# Fitting a helical minibinder to a DUF1834 protein

How can a small helical protein grip a surface that is partly greasy and partly charged? The site on this DUF1834 domain-containing protein from Flavobacteriaceae mixes aromatic and aliphatic side chains with acids, bases and a glycine-rich loop. Covering the nonpolar parts releases water, but any polar group buried along the way needs a new partner.

The target sequence: MKDLKNLYLEHEKRISDNIAEIKHVDLWSEQVSFMADEHPFRSPAVFFGYRVLATEDQGEKIQELRLQVDVYLFYETFADTSKGSKKQQKALDFLDLLTKINSCFHATSGNYYSNMRRTGFNPVETGGAGILYVQRYELTMTDDSAKELYELMKFEHMEMEVIREEVPAVGNQSNLYVDIEV

The starting binder, 74 residues with two helices facing the site: HEEEEEEWREEDERQLERLIERAEEVFDKLDDDDDDDDEETDEYQAQIREVAQEYMEVLFRREQREEEEREEEQ

Structure prediction before any mutation:
């Protein structure tokens, strides 16, 4: 969990350093399901979802974790722009943001990961809350991060055998160690 | 090889321009719709999602070709 937090902070920093237009960055916790009713995010917003795909099983010498990273772009279309005379700008901004996000991550490495590459992309329906588009990436966590995560997963595995929860990875992350401050 | 590469780049750029124009038209309709009609909003948002998907598919195709060209040079 500590290593996923560091990975998220590195990813968030790449967004904030390179894409000034993004007004909000957070972890993905199904925010779109509640947006219509209660929780306005500043827009445009980016959310990150993380999912472990594989571990290299060498006992105590696990050195790599393969992760999927989902990078969501949320763009609100409701009229909070009382000066909304720049409609052409909105279209260019949205499409350009998708490209800028990919430029931040595709074919990159960082302090906590290596070999991040886009593997897919698609829109996501929001039920009218705004436009949501996801780009999916895969990456490998670095040696130090992988060792810490492996030890944490070993500990959680022992506790989880007692608890027995069947969980979609996306649905429950909001309640785990990665739930940072909301 | 070079003439063929230039032709597909020109086609991709024209397609991207048309997609940008389509997105602008849909955003204009969304901005003009201040009414409470949620069905029209859903329709326009679906159109934006479609345009974004087509736009991303063109960019992905360019990305794949550029990576293939680098591999052939090695």
């Amino acid at each position: 969990m500590k290593d996923l937090k560091n990975l998220y902070l590195e990813h968030e920093k790449r967004i904030s350093d390179n894409i000034a237009e993004i007004k909000h960055v957070d972890l993905w916790s199904e925010q779109v399901s509640f947006m219509a009713d209660e929780h306005p995010f500043r827009s445009p917003a980016v959310f990150f979802g993380y999912r472990v795909l594989a571990t290299e099983d060498q006992g105590e010498k696990i050195q790599e974790l393969r992760l999927q990273v989902d990078v969501y772009l949320f763009y609100e279309t409701f009229a909070d722009t009382s000066k909304g005379s720049k409609k052409q700008q909105k279209a260019l901004d949205f499409l350009d943001l998708l490209t800028k996000i990919n430029s931040c991550f595709h074919a990159t490495s960082g302090n906590y990961y290596s070999n991040m590459r886009r593997t897919g992309f698609n829109p996501v329906e929001t039920g009218g809350a705004g436009i949501l588009y996801v780009q999916r990436y895969e990456l490998t966590m670095t040696d130090d991060s992988a060792k810490e995560l492996y030890e944490l997963m070993k500990f959680e595995h022992m506790e989880m055998e007692v608890i027995r929860e069947e969980v979609p990875a996306v649905g429950n992350q909001s309640n785990l160690y990665v739930d940072i401050e909301v | 090889h070079e003439e063929e590469e230039e032709e597909w780049r020109e086609e991709d750029e024209r397609q991207l321009e048309r997609l940008i124009e389509r997105a602008e038209e849909v955003f204009d309709k969304l901005d003009d719709d201040d009414d409470d009609d949620d069905e029209e909003t859903d329709e326009y948002q679906a159109q934006i999602r479609e345009v974004a998907q087509e736009y991303m598919e063109v960019l992905f195709r360019r990305e794949q070709r550029e990576e293939e060209e680098r591999e052939e040079e090695q």

Every structure here is computed, and every verdict on binding comes from a prediction about the interface, with nothing measured. Each design is built from, and compared with, the baseline, the best design so far. Mutations always refer to the binder.

## R49L+E63D

What happens when an arginine becomes leucine and a glutamate shortens, both in the second helix? The design is predicted to bind more weakly.

The binder's Arg49 lies against target Pro123 and Glu125, whereas leucine keeps the proline and trades Glu125 for Ile131. Binder Glu63 hydrogen-bonds to the target's Asn102 and His106 and forms a salt bridge with its Arg118, but Asp63 holds no steady contact here. The first helix also loses contacts with target Tyr75, Thr77 and Ala91. Either mutation could be responsible, and neither is kept.

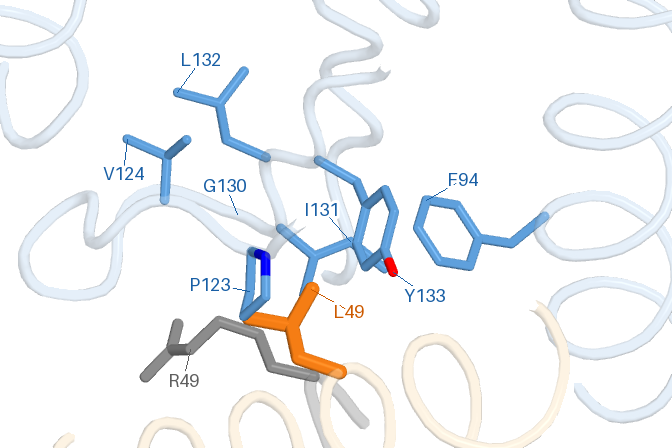
R49L near target Pro123 and Ile131, with the old side chain gray, the new one orange and target residues blue. Each close-up shows one of several predicted models, with close polar atoms joined by dashes; only those that persist from model to model count as bonds in the text.

## Y55F+E63D

And if the shorter acid comes with a tyrosine stripped of its hydroxyl? This pair underperforms in silico, so the baseline stays.

Binder residue 55 rests on target Leu95 with either ring. Asp63 keeps the hydrogen bond to target Asn102 but lets go of His106 and Arg118, and binder Glu67 loses its bond to His106. The thinner polar network is the likelier cause, though E63D is not tested alone.

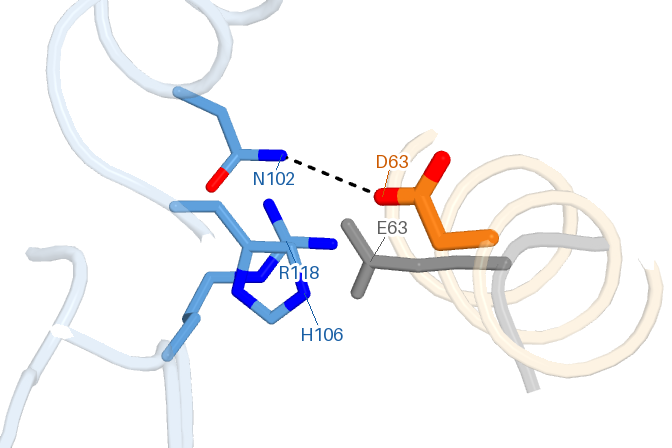
E63D beside target Asn102, His106 and Arg118.

## I20M+D32Y+Q53M+E67N

Can the binder exchange two acids, an amide and an isoleucine for uncharged alternatives? It is predicted to bind far more weakly, and the mutations are dropped.

No reliable bound structure emerges, so only the old contacts offer clues. Binder Ile20 touches target Leu92, while Asp32 and Glu67 form salt bridges with target Lys87 and Arg117. Binder Gln53 hydrogen-bonds to target Tyr133, a role methionine is poorly equipped to fill. These polar losses may add up.

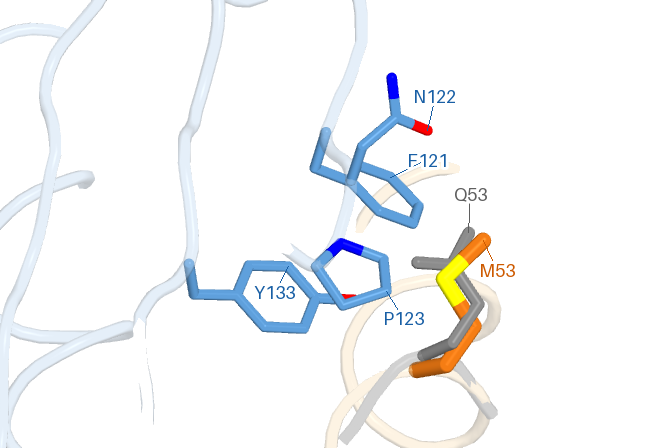
Q53M near target Phe121, Pro123 and Tyr133.

## D28L+I48N+R49Q+E57W

What about two new amides, a leucine and a tryptophan? Together they are expected to reduce affinity sharply, leaving the baseline unchanged.

The modelled placement is too uncertain to read. In the baseline, binder Ile48 nestles against target Phe94 and Ile131, a greasy setting that probably suits asparagine badly. Yet binder Asp28, Arg49 and Glu57, which meet target Lys87, Pro123 and Phe121 respectively, all change too, so the blame cannot be assigned.

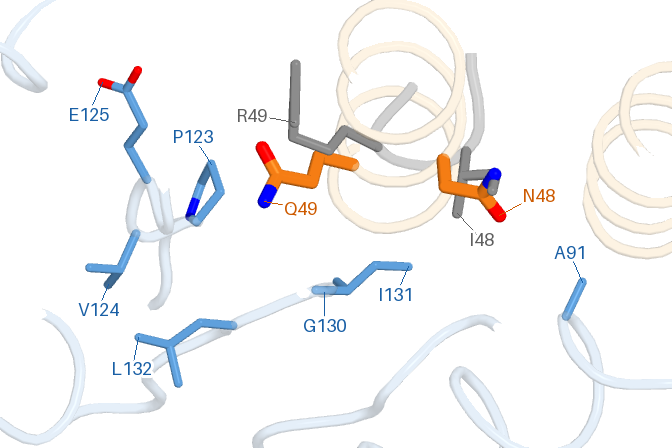
R49Q and I48N among target Ala91, Pro123, Glu125 and Ile131.

## E24S+F27I+E63K+E67M

How does the binder fare when three glutamates and a phenylalanine are replaced? It underperforms badly in silico, and nothing carries forward.

The prediction settles on no dependable complex. Binder Phe27 normally sits among target Tyr75, Lys90, Ala91 and Phe94, and branched isoleucine may fit there poorly. Serine has less reach than binder Glu24 toward target Gln88. In the second helix, Lys63 would bring positive charge toward target Arg118, and Met67 cannot form a salt bridge with target Arg117.

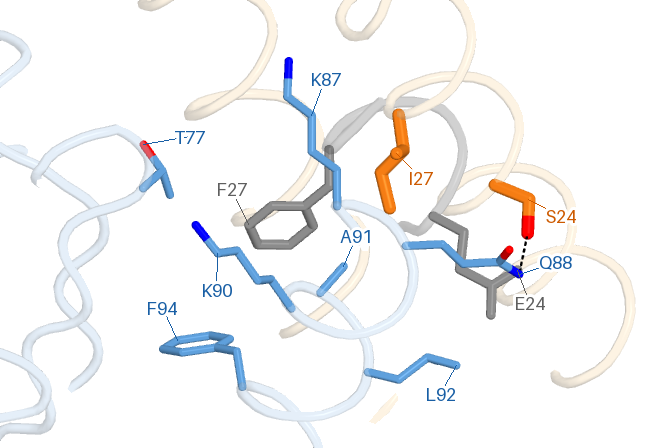
F27I and E24S near target Gln88, Lys90, Ala91 and Phe94.

## I20F+F27M+D31K+M56Q

Do three changes to the first helix, including a charge reversal, and a new amide in the second shift the result? The set is predicted to be harmless, but with no gain it is not adopted.

Binder Phe20 still meets target Leu92. Met27 retains target Lys90 and Ala91 while losing Tyr75 and Phe94. Lys31 gives up the aspartate's salt bridge to target Lys90 and only grazes Thr77 and Thr81. Gln56, like the methionine before it, lies against target Leu98, Phe121 and Tyr133, and it exchanges a contact with Gln135 for a hydrogen bond to Arg118. Gains may be offsetting losses.

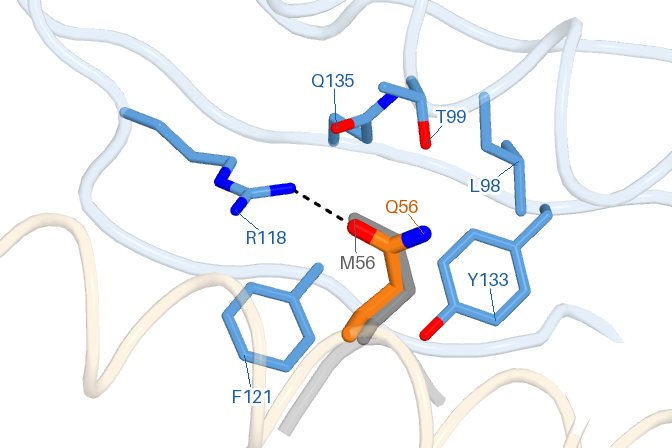
M56Q among target Leu98, Arg118, Phe121, Tyr133 and Gln135.

## R49D+Y55V

What follows from reversing a charge and shrinking a ring in the second helix? The pair is predicted to be very harmful and is discarded.

With no trustworthy complex, the explanation is inference. Binder Asp49 would put an acid near target Glu125, inviting repulsion. Val55 offers target Leu95 less surface than tyrosine does, and valine is also less comfortable in a helix.

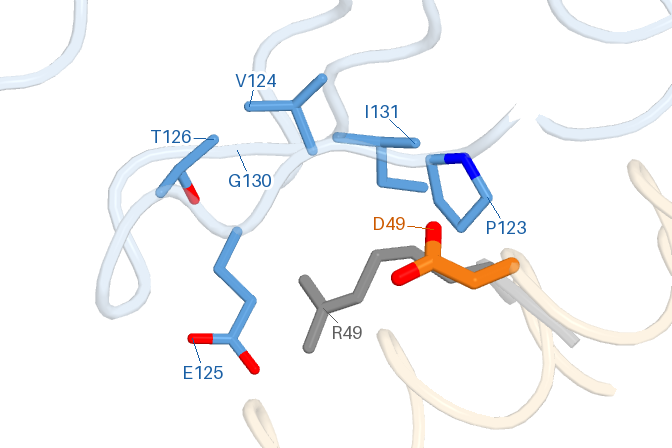
R49D near target Pro123, Glu125 and Ile131.

## D31F+R49A

Can nonpolar residues stand in for a charge on each helix? Weaker binding is predicted, and the baseline holds.

Binder Phe31 still touches target Lys87 but cannot form the salt bridge with Lys90. Ala49 keeps target Pro123 and no longer reaches Glu125. Since the design with D31K loses the same bridge without a net penalty, suspicion leans toward removing the arginine.

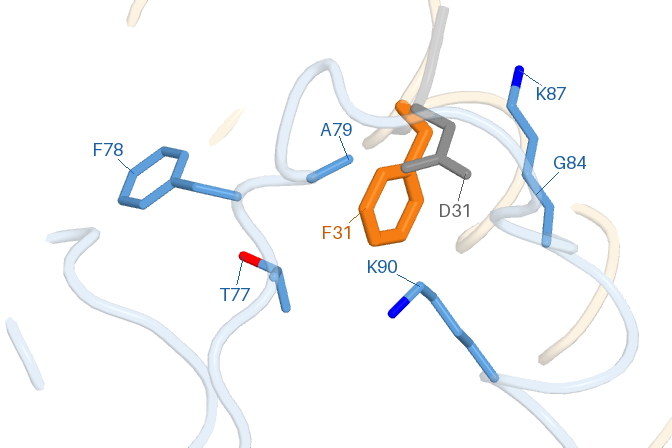
D31F near target Thr77, Lys87 and Lys90.

## E24Q+Q53D+Y55F+F60A

What if an acid becomes an amide, an amide becomes an acid, and two aromatic residues are trimmed? This design outperforms the baseline in silico and replaces it, with all four mutations.

Binder Glu24 simply rests against target Gln88 and Ala91, but Gln24 hydrogen-bonds to their backbone. An amide can donate hydrogen bonds as well as accept them, which a charged carboxylate cannot. Binder Asp53 gives up target Phe121 while preserving the Pro123 contact and the bond to Tyr133. Phe55 stays on target Leu95, and even little Ala60 still touches target Phe121. The new backbone bonds are a plausible source of the gain, though no mutation is isolated.

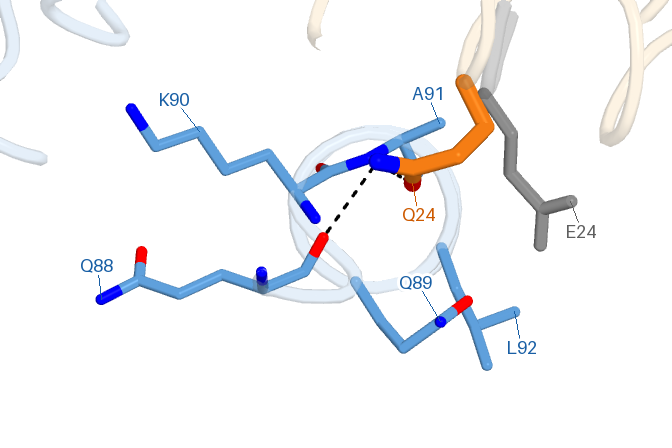
E24Q beside target Gln88, Lys90 and Ala91.

## R18G+D42L

Does it matter if the first helix gains a glycine and the second a leucine? The pair is expected to enhance affinity, and both mutations enter the baseline.

Binder residue 18 has no lasting contact with the target before or after. Binder Asp42 only brushes target Gly127 and Gly128, whereas Leu42 settles against Gly127. Glycine leaves the backbone exposed, and leucine may cover it without the cost of pulling a charge out of water. An indirect effect of R18G remains possible.

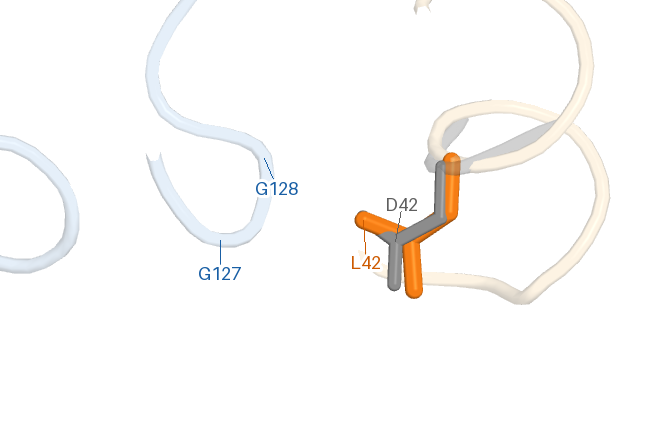
D42L beside target Gly127 and Gly128.

## L59D+E63D

What do two aspartates, a helical turn apart, accomplish? Predicted affinity stays about level, so the baseline is retained.

Binder Leu59 hardly reaches target Thr99 and Arg118, but Asp59 forms a salt bridge with that arginine. Asp63 this time keeps its own bridge to Arg118 and its bond to target Asn102, and still touches His106 without hydrogen-bonding to it. Aspartate can therefore reach this patch in some settings, and the added bridge may make up for the missing bond.

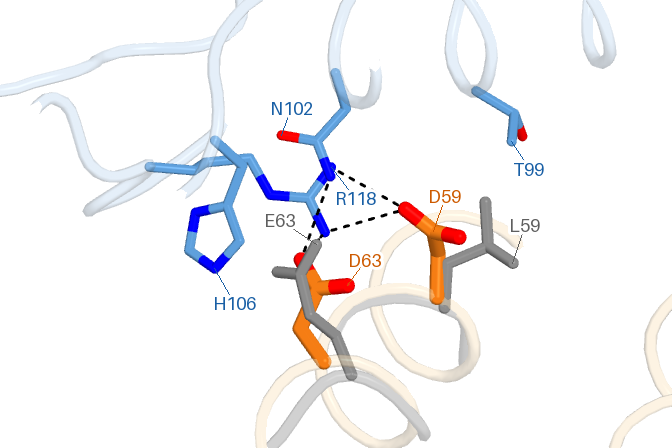
E63D and L59D near target Asn102, His106 and Arg118.

## Q24N+R49H+E63D+E67H

How about two shortened side chains and two histidines? The design is predicted to bind much more weakly and is set aside.

In the current baseline, binder Gln24 bonds to the backbone of target Gln88, Lys90 and Ala91. Asn24 merely touches Ala91. Binder His49 gains a bond to the backbone of target Leu132 but forfeits the salt bridge that Arg49 now makes with Glu125. Asp63 and His67 both lose hydrogen bonds to target His106, and His67 only skims Arg117. Polar pairings fray along both helices, which probably explains the drop.

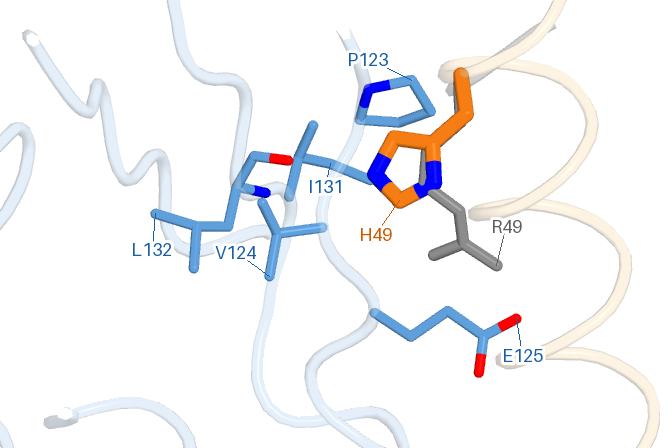
R49H among target Pro123, Glu125, Ile131 and Leu132.

## F27H+D36V+D53V+E57Y

What comes of making one ring polar while removing three acids? Affinity is expected to fall steeply, and the baseline stands.

Binder His27 leaves the phenylalanine's seat among target Tyr75, Thr77, Lys90 and Ala91, and bonds instead to the backbone of Gln88. Binder Gln24 also loses its bonds to Lys90 and Ala91, suggesting that the first helix has shifted. Val53 cannot hydrogen-bond to target Tyr133, although the backbone of binder Ala52 now does. Tyr57 has only slight contact with target Phe121, as does Val36, in the binder's loop, with target Ala79.

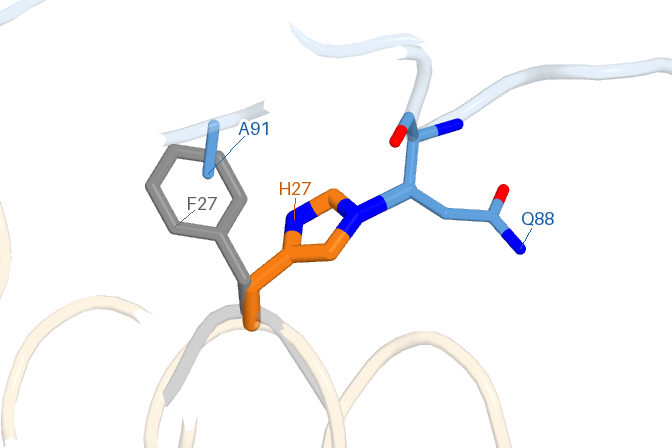
F27H near target Gln88 and Ala91, with the old binder laid onto the new pose.

## F27G+M56G

Can each helix do without one large side chain? The double glycine design underperforms severely in silico and is not kept.

No credible bound arrangement is found. Binder Phe27 loses everything it sets against target Tyr75 and Ala91, and Met56 vacates the space among target Leu98, Phe121, Tyr133 and Gln135. Methionine at 27 and glutamine at 56 are tolerated in an earlier design, so lost bulk, or glycine's tendency to loosen helices, is the likely problem.

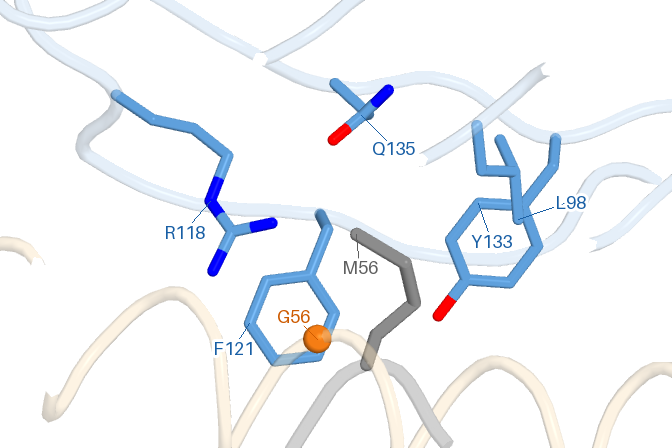
M56G near target Leu98, Phe121, Tyr133 and Gln135.

## L42M+E67T

What changes with methionine at one end of the second helix and threonine at the other? The pair is predicted to be harmless but no improvement, so it is left out.

Binder Met42 covers target Gly127 much as leucine does. Thr67 loses both the hydrogen bond to target His106 and the salt bridge with Arg117, which suggests that these outlying interactions are dispensable here.

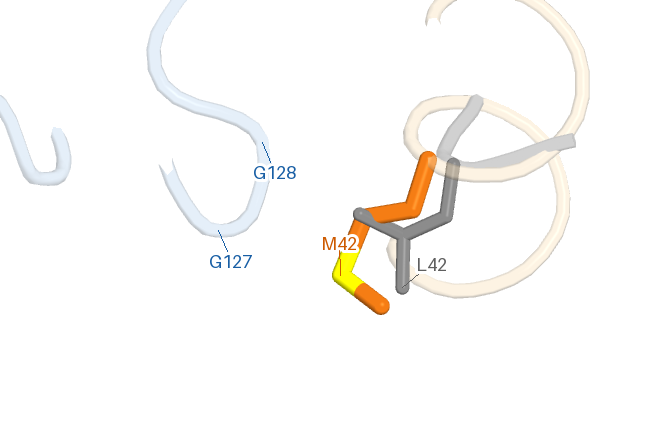
L42M beside target Gly127 and Gly128.

## What this target wants

The best design carries R18G+E24Q+D42L+Q53D+Y55F+F60A. It is predicted to bind far more tightly than the starting binder, with a confidently modelled interface.

Its sequence: HEEEEEEWREEDERQLEGLIERAQEVFDKLDDDDDDDDEETLEYQAQIREVADEFMEVLARREQREEEEREEEQ

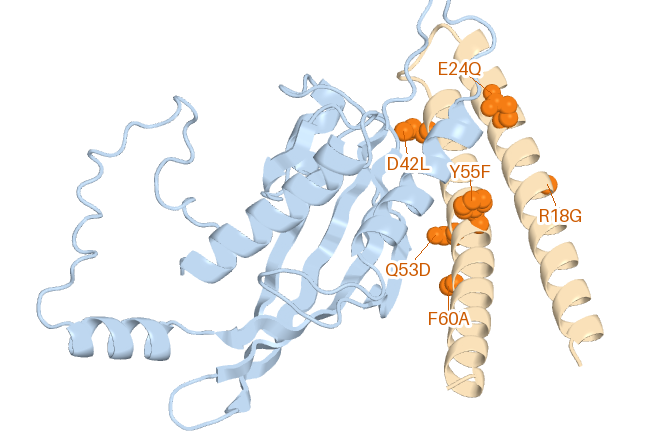
The whole final complex, with the target pale blue, the binder pale orange and side chains that differ from the start as orange spheres.

The predictions favor a nonpolar center with well-placed polar partners, although mutations always come in groups and each preference is an inference. On the binder, Phe27 fits beside target Tyr75 and Ala91, Ile48 and Ala52 against Phe94, Phe55 against Leu95, and Met56 among Leu98, Phe121 and Tyr133. Methionine at 27 and glutamine at 56 appear acceptable, and leucine or methionine at 42 suits the target's glycine loop.

Among the binder's polar residues, the predictions favor glutamine at 24 for reaching the target backbone, arginine at 49 beside target Glu125, a hydrogen-bonding side chain at 53 for target Tyr133, and an acid at 63 facing target Arg118. Binder Gln45, never varied, bonds to target Thr77 and the Gly128 backbone. Positions 31, 60 and 67 look more forgiving.

The predictions argue against replacing Arg49, shortening Gln24, putting histidine at 27, introducing glycine at 27 and 56, or setting like charges face to face.